The target is a bacterial SCP2 domain-containing protein, with the sequence: MSDFLSDQWFEAMHTKRRAFSPAPLPQGARPCRVVIDVPDAPGELPHALTLSISDEGLIVTSGDTLGADTTLRLSYIDAAALASGELDSASALREGRIKVRGDVNILVPLATWLLAALADESTASD

The starting binder is a nanobody (VHH), numbered sequentially along its chain as the target is: QVQLVESGGGLVQAGGSLRLSCAASERNANFKVMGWFRQAPGKEREFVAAINPSSGNADYADSVKGRFTISRDNNKNTISLQMNSLKPEDTAVYYCAATRTLPFYLVEEEFSHWGQGTQVTVSS

The predicted pose of the binder on its target:
């Protein structure tokens, strides 16, 4: 398994996007950019991740916190659990695990789409 | 000590345009975010716009979205604020600001370096 935000994790996301046609955006969704700020990411891992969401799929990049429609701040453990599907996003919001800047409502129609886009990173070879 | 130097303020009629510039005194200042705040008489200093000089990504206050554009030059030590469709409520002292962190909130307290300010006055 690749660790969330590791080089291997980014490579797996790139490989998935190149290998599979993206699912269409769900009804009610529009292309957008979301920044995930993870201030406690361990070691040399990046502390910011940008999700670029469009009909071309999910593109992930690191190292910037500007230019987002919505910015979220959460711990590394919680962010990894959300990306893997182990933590439900509605539960995380209700429990105050996610700080939000901007319009979080743009993410509501995207929750399942994002989880599917992220899920195959767990298939990295061991 | 890196200094921020503003230019381009002035008097303009409502509906007009003005372009502010801010230069860092050293080319290699390593700022992660540069931007603009403004303060009208009797009010608190408020965020206007910010840019990451390395990426070119930018954020704006809701009150200026669609009217103001922040940009960087090729050497990344200078930023500009193009202000279009100016309104009397845009009248303020505009301050260039910079920080070497990537702040989550774009608020005054997160910025470590400040210019002296330039007056912008929009007449009706």
């Amino acid at each position: 398994m690749s660790d969330f935000l590791s080089d291997q994790w980014f490579e797996a996301m790139h490989t998935k996007r190149r290998a599979f046609s993206p699912a269409p955006l769900p009804q009610g969704a529009r292309p957008c950019r979301v920044v995930i700020d993870v201030p406690d990411a361990p070691g040399e891992l990046p502390h910011a991740l940008t999700l670029s969401i469009s009909d071309e799929g999910l593109i992930v990049t690191s190292g910037d916190t500007l230019g987002a429609d919505t910015t979220l701040r959460l711990s590394y453990i919680d962010a990894a659990a959300l990306a893997s599907g182990e933590l439900d996003s509605a539960s995380a919001l209700r429990e105050g695990r996610i700080k939000v800047r901007g319009d979080v409502n743009i993410l509501v129609p995207l929750a399942t789409w994002l989880l599917a886009a992220l899920a195959d990173e767990s298939t990295a070879s061991d | 000590q890196v200094q921020l130097v503003e230019s381009g303020g002035g008097l303009v009629q409502a509906g007009g345009s003005l372009r502010l510039s801010c230069a860092a005194s050293e080319r290699n200042a390593n700022f992660k975010v540069m931007g603009w705040f403004r303060q009208a008489p009797g009010k608190e200093r408020e965020f206007v716009a910010a840019i990451n000089p390395s990426s070119g990504n930018a954020d704006y206050a809701d009150s200026v979205k669609g009217r103001f554009t922040i940009s960087r030059d090729n050497n990344k030590n200078t930023i500009s604020l193009q202000m279009n469709s100016l309104k009397p409520e845009d009248t303020a002292v505009y301050y260039c600001a910079a920080t070497r962190t990537l702040p989550f909130y774009l608020v005054e307290e997160e910025f470590s370096h400040w210019g002296q300010g330039t007056q912008v006055t929009v007449s009706s």

All structures and binding effects described here are predictions from computer models, and none was measured.

## Variant 1: F104G

The first mutation was F104G, in the binder's CDR3. In the starting design, F104 lay across a broad patch of the target formed by D37, T71, L72, R73, K99 and R101.

The variant ranked far worse and could not be placed reliably on the target, so the starting design remained the parent sequence. Glycine has no side chain to cover this surface, and it makes a loop more flexible. Either effect could have unsettled CDR3.

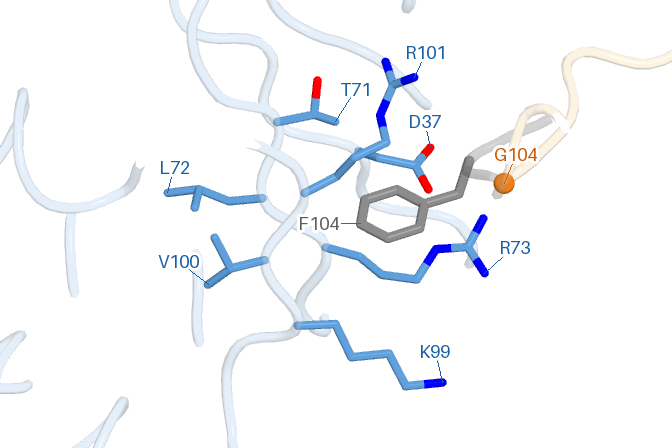
F104G laid onto the parent's pose beside target D37, T71, R73 and R101, with the old side chain in gray, the new residue in orange and target residues in blue. Here and below, any dashes link polar atoms that lie close in one sampled model; the description keeps to bonds found in a majority of the models.

## Variant 2: A29P

A29P introduced a proline into CDR1, where the alanine had made no consistent contact with the target.

The ranking was essentially unchanged, and the parent sequence was kept. P29 did not engage the target either. Proline restricts the backbone, but here it apparently neither helped nor disturbed the residues that formed the interface.

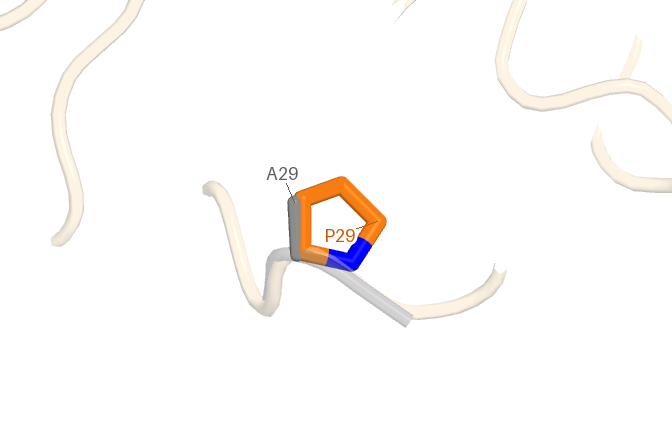
A29P, with no target residue near enough to be drawn.

## Variant 3: N52T and D59L

N52T and D59L both altered CDR2. The binder's N52 had rested against target D64 and hydrogen-bonded to it. Its D59 had touched target L66, hydrogen-bonded to the backbone of G67 and formed a salt bridge with R101.

Together the mutations ranked far worse and were dropped. No dependable model of the complex emerged. Threonine is shorter than asparagine and may not have reached D64, while leucine is bulky and cannot make aspartate's polar interactions. The two effects could not be separated.

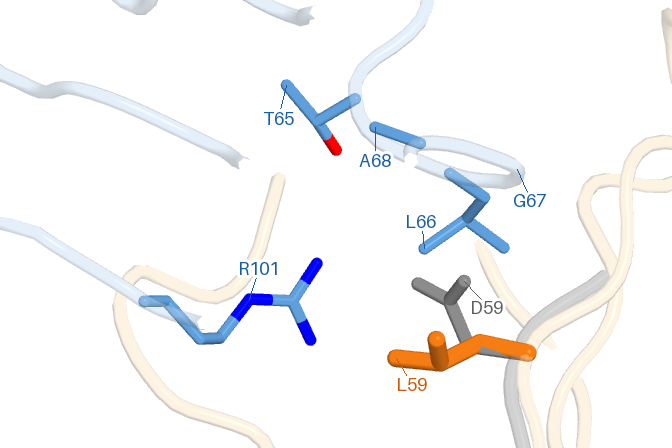
D59L laid onto the parent's pose, near target L66, G67 and R101.

## Variant 4: N57S and L102Y

This variant combined N57S in CDR2 with L102Y in CDR3. N57 had hydrogen-bonded to target D64 and leaned on L66, while L102 had sat against target G63.

It ranked about level with the parent sequence, which stayed in place. S57 preserved both of asparagine's contacts and added a hydrogen bond to target R33. Y102 lay against target D64 and T65 instead of G63. Serine's hydroxyl seems able to stand in for the amide, but the extra hydrogen bond brought the pair no net gain in predicted binding.

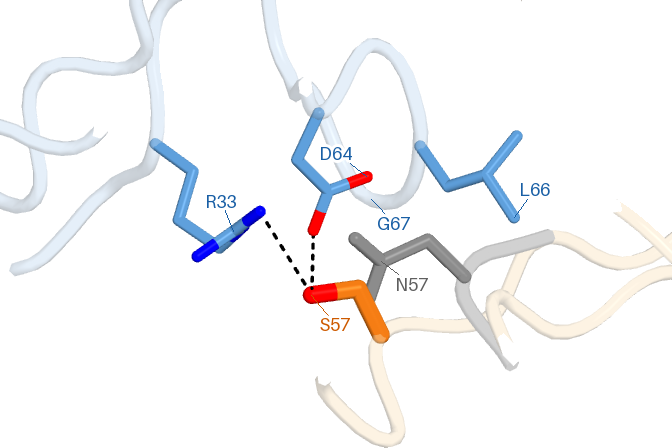
N57S among target R33, D64, L66 and G67.

## Variant 5: N52R and N57Y

N52R and N57Y replaced two CDR2 asparagines that had both hydrogen-bonded to target D64. N57 had also been in contact with L66.

The result ranked far worse, with no trustworthy binding arrangement, and was discarded. In principle, arginine could pair with D64 and tyrosine could cover L66. Both are much larger than asparagine, however, and one or both may have crowded a place where CDR2 closely approached the target loop. A complementary charge helps only if the side chain fits.

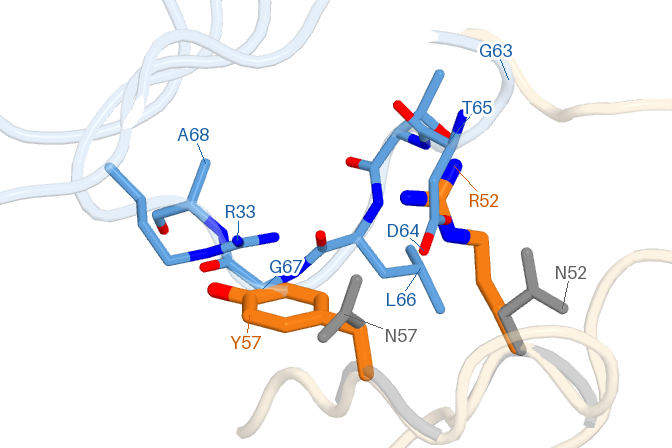
N52R and N57Y laid onto the parent's pose, beside target R33 and the loop from G63 to A68.

## Variant 6: N52G and L106F

N52G removed the CDR2 side chain that had bonded to target D64. In CDR3, L106F enlarged a residue that had made a nonpolar contact with target L66.

This pair also ranked far worse and was not carried forward. Its position on the target was uncertain. Losing the hydrogen bond to D64 is a plausible cause, as is a poor fit of the rigid ring beside L66. Threonine, arginine and glycine at position 52 had now all accompanied large drops. That suggested the asparagine mattered, although it was never changed alone.

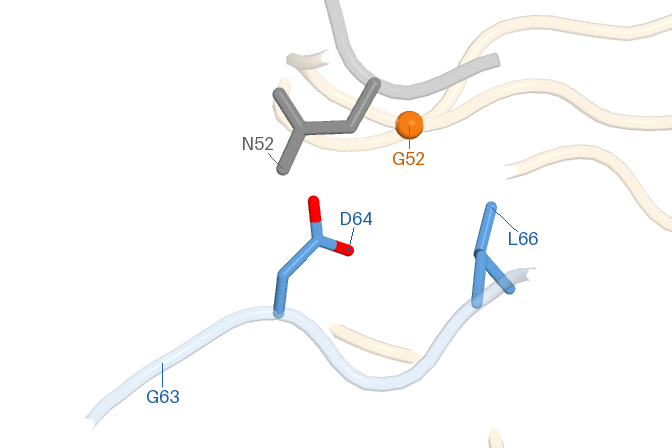
N52G near target G63, D64 and L66.

## Variant 7: N57S and F104E

N57S returned, this time with F104E. The binder's N57 had contacted target D64 and L66, and F104 had covered the patch around D37, T71 and R73.

The variant ranked far worse than the parent sequence and was set aside, again without a reliable model of the complex. Because N57S had been tolerated in variant 4, suspicion fell mainly on F104E. Despite the basic residues in this patch, a glutamate may have been repelled by target D37, or been costly to strip of water where a nonpolar group had been.

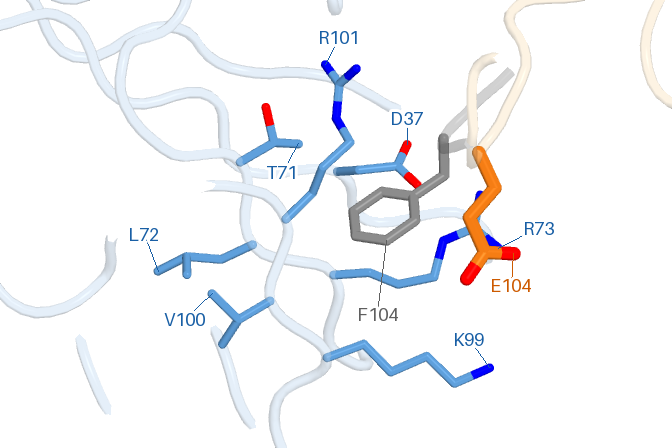
F104E laid onto the parent's pose, facing target D37, T71, R73, K99 and R101.

## Variant 8: D59E and F104L

D59E lengthened the CDR2 acid that had contacted target L66, G67 and R101. F104L exchanged the ring over target D37, T71 and R73 for a branched aliphatic side chain.

These mutations ranked worse, though by less than the earlier losses, and the parent sequence was retained. The modelling settled on no clear binding mode, so contacts could not explain the result. Each mutation preserved charge or hydrophobicity, which suggests that length or shape mattered at one or both positions.

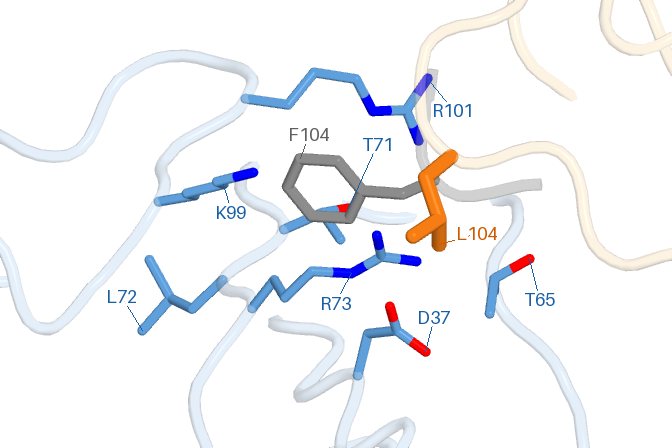
F104L laid onto the parent's pose, near target D37, T65, T71 and R73.

## Variant 9: V33H and F104V

V33H changed a CDR1 residue that had touched target L66. F104V put a small, β-branched side chain in place of the ring spanning target D37, T71, L72, R73, K99 and R101.

This variant ranked better and became the parent sequence. H33 still lay against L66, while V104 retained only D37 from the old patch. New hydrogen bonds linked binder N52 to the backbone of target G63, the backbone of binder P103 to target T65, and binder Y105 to target D37. The salt bridge from binder D59 to target R101 disappeared, as did the contact of binder L106 with L66.

CDR3 appears to have settled differently, so a large ring at position 104 was not essential. A compact nonpolar residue may have let its neighbours approach the target, but H33 could equally have contributed to the gain.

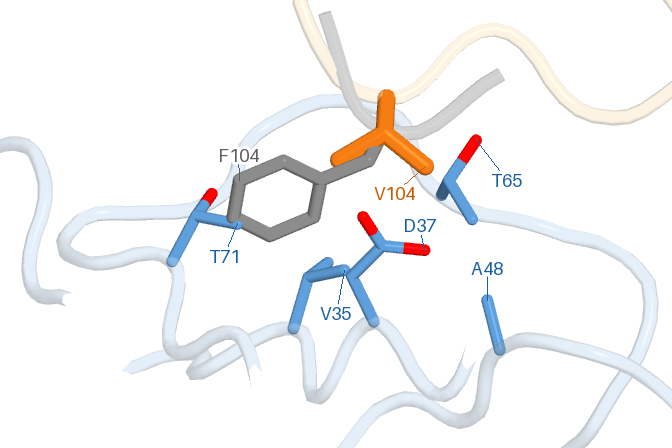
F104V, with the old binder laid onto the new pose, near target V35, D37, A48, T65 and T71.

## Variant 10: P103R and Y105D

P103R and Y105D placed opposite charges in CDR3. P103 had hydrogen-bonded through its backbone to target T65. Y105 had lain over target D37, T71, R73 and R101, hydrogen-bonding to D37 and R73.

The ranking was better again, and both mutations entered the parent sequence. R103 stretched along target H47 and hydrogen-bonded to it and to the backbone of P39. D105 formed salt bridges with target R73 and R101, although it also came close to the like-charged D37. Binder V104 now touched target T65 and binder L106 regained L66, while N52 no longer sat snugly against D64.

Arginine's reach opened a new area of contact, and the target's arginines probably offset the repulsion between D105 and D37. Either mutation, or both, could account for the improvement.

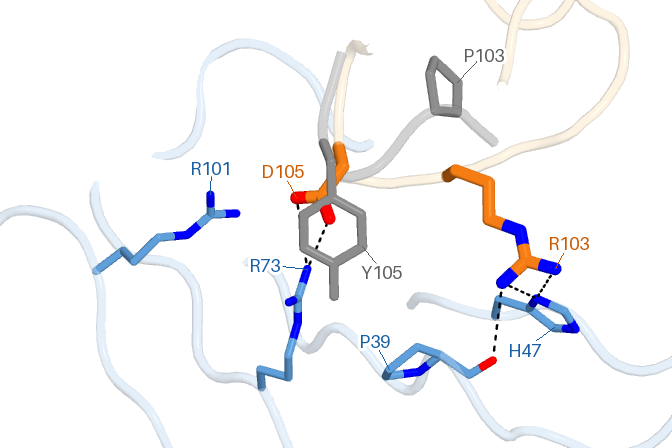
P103R and Y105D, with the old binder laid onto the new pose, near target P39, H47, R73 and R101.

## Variant 11: L102D

L102D made another CDR3 position acidic. The leucine's only contact had been with target G63.

On its own, this mutation ranked better, and it was carried forward. D102 stayed against G63 and added hydrogen bonds to target T65 and the backbone of D64. Binder D105 lost its salt bridge to target R101 but kept the one to R73.

An acid beside D64 might seem unpromising, but D102 engaged that residue's backbone. A short carboxylate can accept hydrogen bonds from backbone NH and hydroxyl groups, which leucine cannot, and this probably explains the stronger predicted binding.

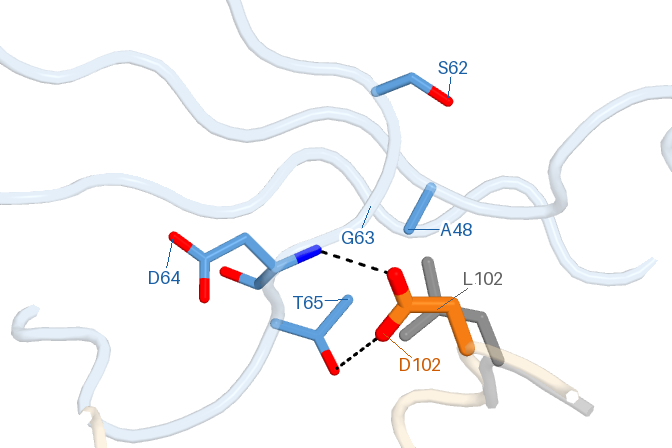
L102D beside target S62, G63, D64 and T65.

## Variant 12: A50P and R103K

A50P altered a CDR2 residue that had only grazed target L66. R103K shortened the CDR3 side chain that had bonded to target H47 and the backbone of P39.

The pair ranked worse, leaving the parent sequence as it was. P50 made fuller contact with L66, but K103 merely brushed H47 and T65, without arginine's hydrogen bonds. Binder D102 gained contact with H47, including a hydrogen bond to its backbone, and D105 recovered target R101. Binder L106 lost L66.

Positive charge alone apparently did not reproduce the contacts of arginine's flat guanidinium group, with its several hydrogen-bond donors. Proline may also have strained the start of CDR2.

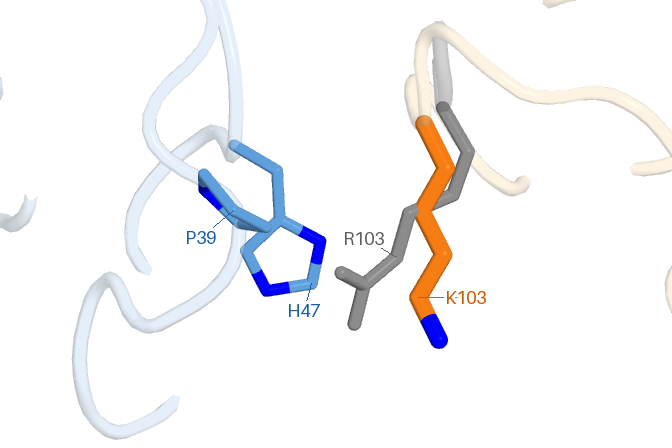
R103K near target P39 and H47.

## Variant 13: D102Q and R103T

D102Q and R103T neutralised adjacent CDR3 residues. D102 had engaged target G63, D64 and T65, and R103 had reached P39 and H47.

This variant ranked worse as well and was not kept. Q102 held on to G63 and the D64 backbone but lost the hydrogen bond to T65. T103 bonded to T65 through its own backbone and no longer reached P39 or H47. Binder D105 again recovered its salt bridge to target R101, which was not enough to compensate. Losing arginine's contacts was a likely cost, and the longer, neutral glutamine may have added to it.

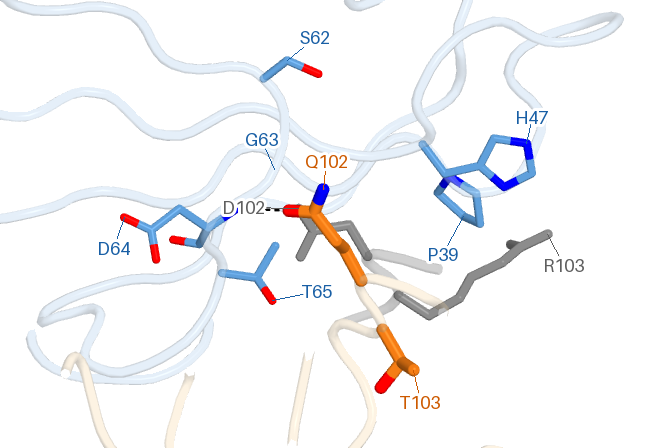
D102Q and R103T near target P39, H47 and the stretch from S62 to T65.

## Variant 14: I51L and N57P

I51L and N57P were both in CDR2. I51 had been in marginal contact with target L66, whereas N57 had rested on L66 and hydrogen-bonded to D64.

The combination ranked worse than the parent sequence and was dropped. L51 remained peripheral. P57 still touched L66 but made no hydrogen bond to D64, and the backbone hydrogen bond between binder A58 and target G67 vanished. Proline is the likelier cause, since it lacks a donor and constrains the neighbouring backbone, but I51L was not tested separately.

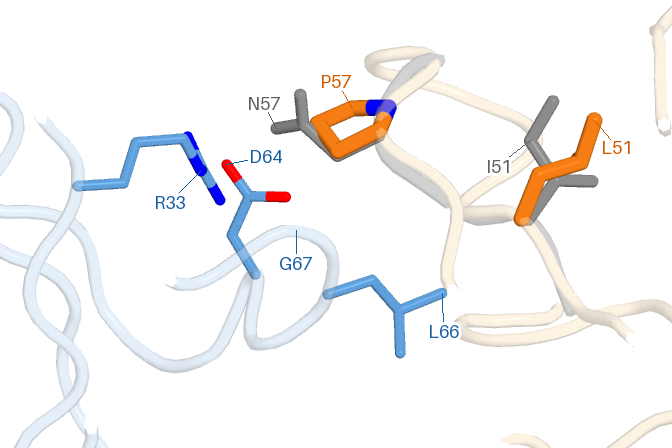
I51L and N57P near target R33, D64, L66 and G67.

## Variant 15: D59G

D59G removed a CDR2 side chain. In the parent sequence, D59 had touched target L66 and hydrogen-bonded to the backbone of G67.

The ranking hardly moved, and the parent sequence was kept. G59 only skimmed L66 and G67, and binder N57 lost its contact with L66. These interactions evidently added little to predicted binding at this stage, perhaps because D59's salt bridge was already gone and CDR3 had gained other contacts.

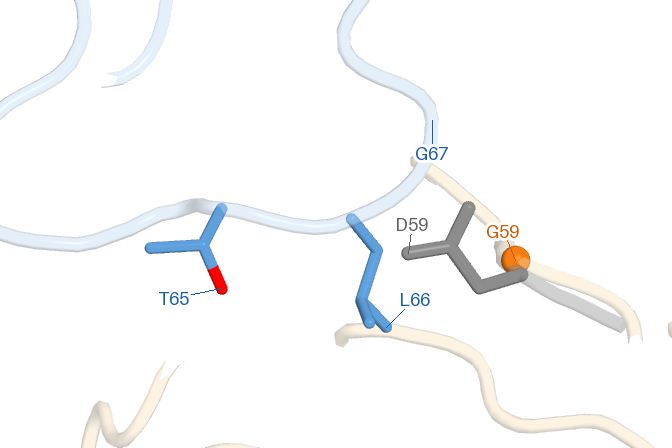
D59G beside target T65, L66 and G67.

## The final design and the target's preferences

The best design was variant 11, carrying V33H, L102D, P103R, F104V and Y105D. It ranked far better than the starting design, and its interface was predicted with moderate confidence.

Its sequence is: QVQLVESGGGLVQAGGSLRLSCAASERNANFKHMGWFRQAPGKEREFVAAINPSSGNADYADSVKGRFTISRDNNKNTISLQMNSLKPEDTAVYYCAATRTDRVDLVEEEFSHWGQGTQVTVSS

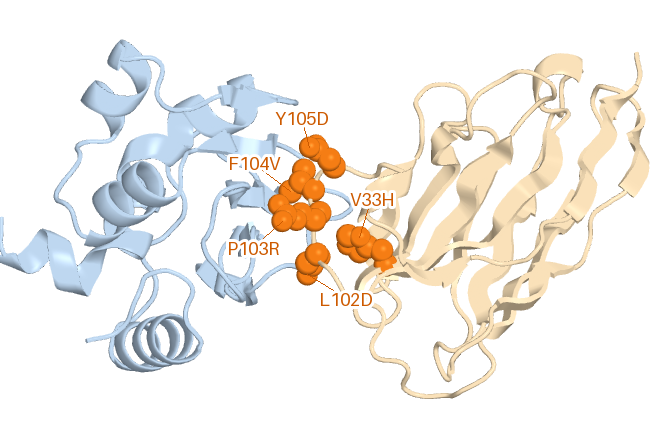
The final complex, with the target in pale blue, the binder in pale orange and the side chains that differ from the start as orange spheres.

The predictions favor a binder that surrounds the target loop from G63 to G67. In CDR2, small polar side chains at 52, 55 and 57 hydrogen-bonded to target D64, and the backbone of A58 paired with G67. Target L66 was enclosed by binder H33, N57, D59 and L106, with H33 also hydrogen-bonding to T65 in the final model. The side chain at 59 appeared dispensable in this design.

In CDR3, the clearest preference was for aspartate at 102, bonding to target T65 and the D64 backbone, since this was the only gain traced to a single mutation. The models also favored arginine at 103 to reach target P39 and H47, a compact nonpolar valine at 104 against D37 and T65, and an acid at 105 facing R73. Each of these arrived with a partner mutation, so their individual worth is less certain.

The predictions argue against glycine at 104 and, more tentatively, against glutamate there, replacing N52, bulky residues or proline at 57, and shorter side chains at 103. Overall, they favor side chains whose length and hydrogen-bonding groups fit the target's loops over those that merely supply bulk or an opposite charge.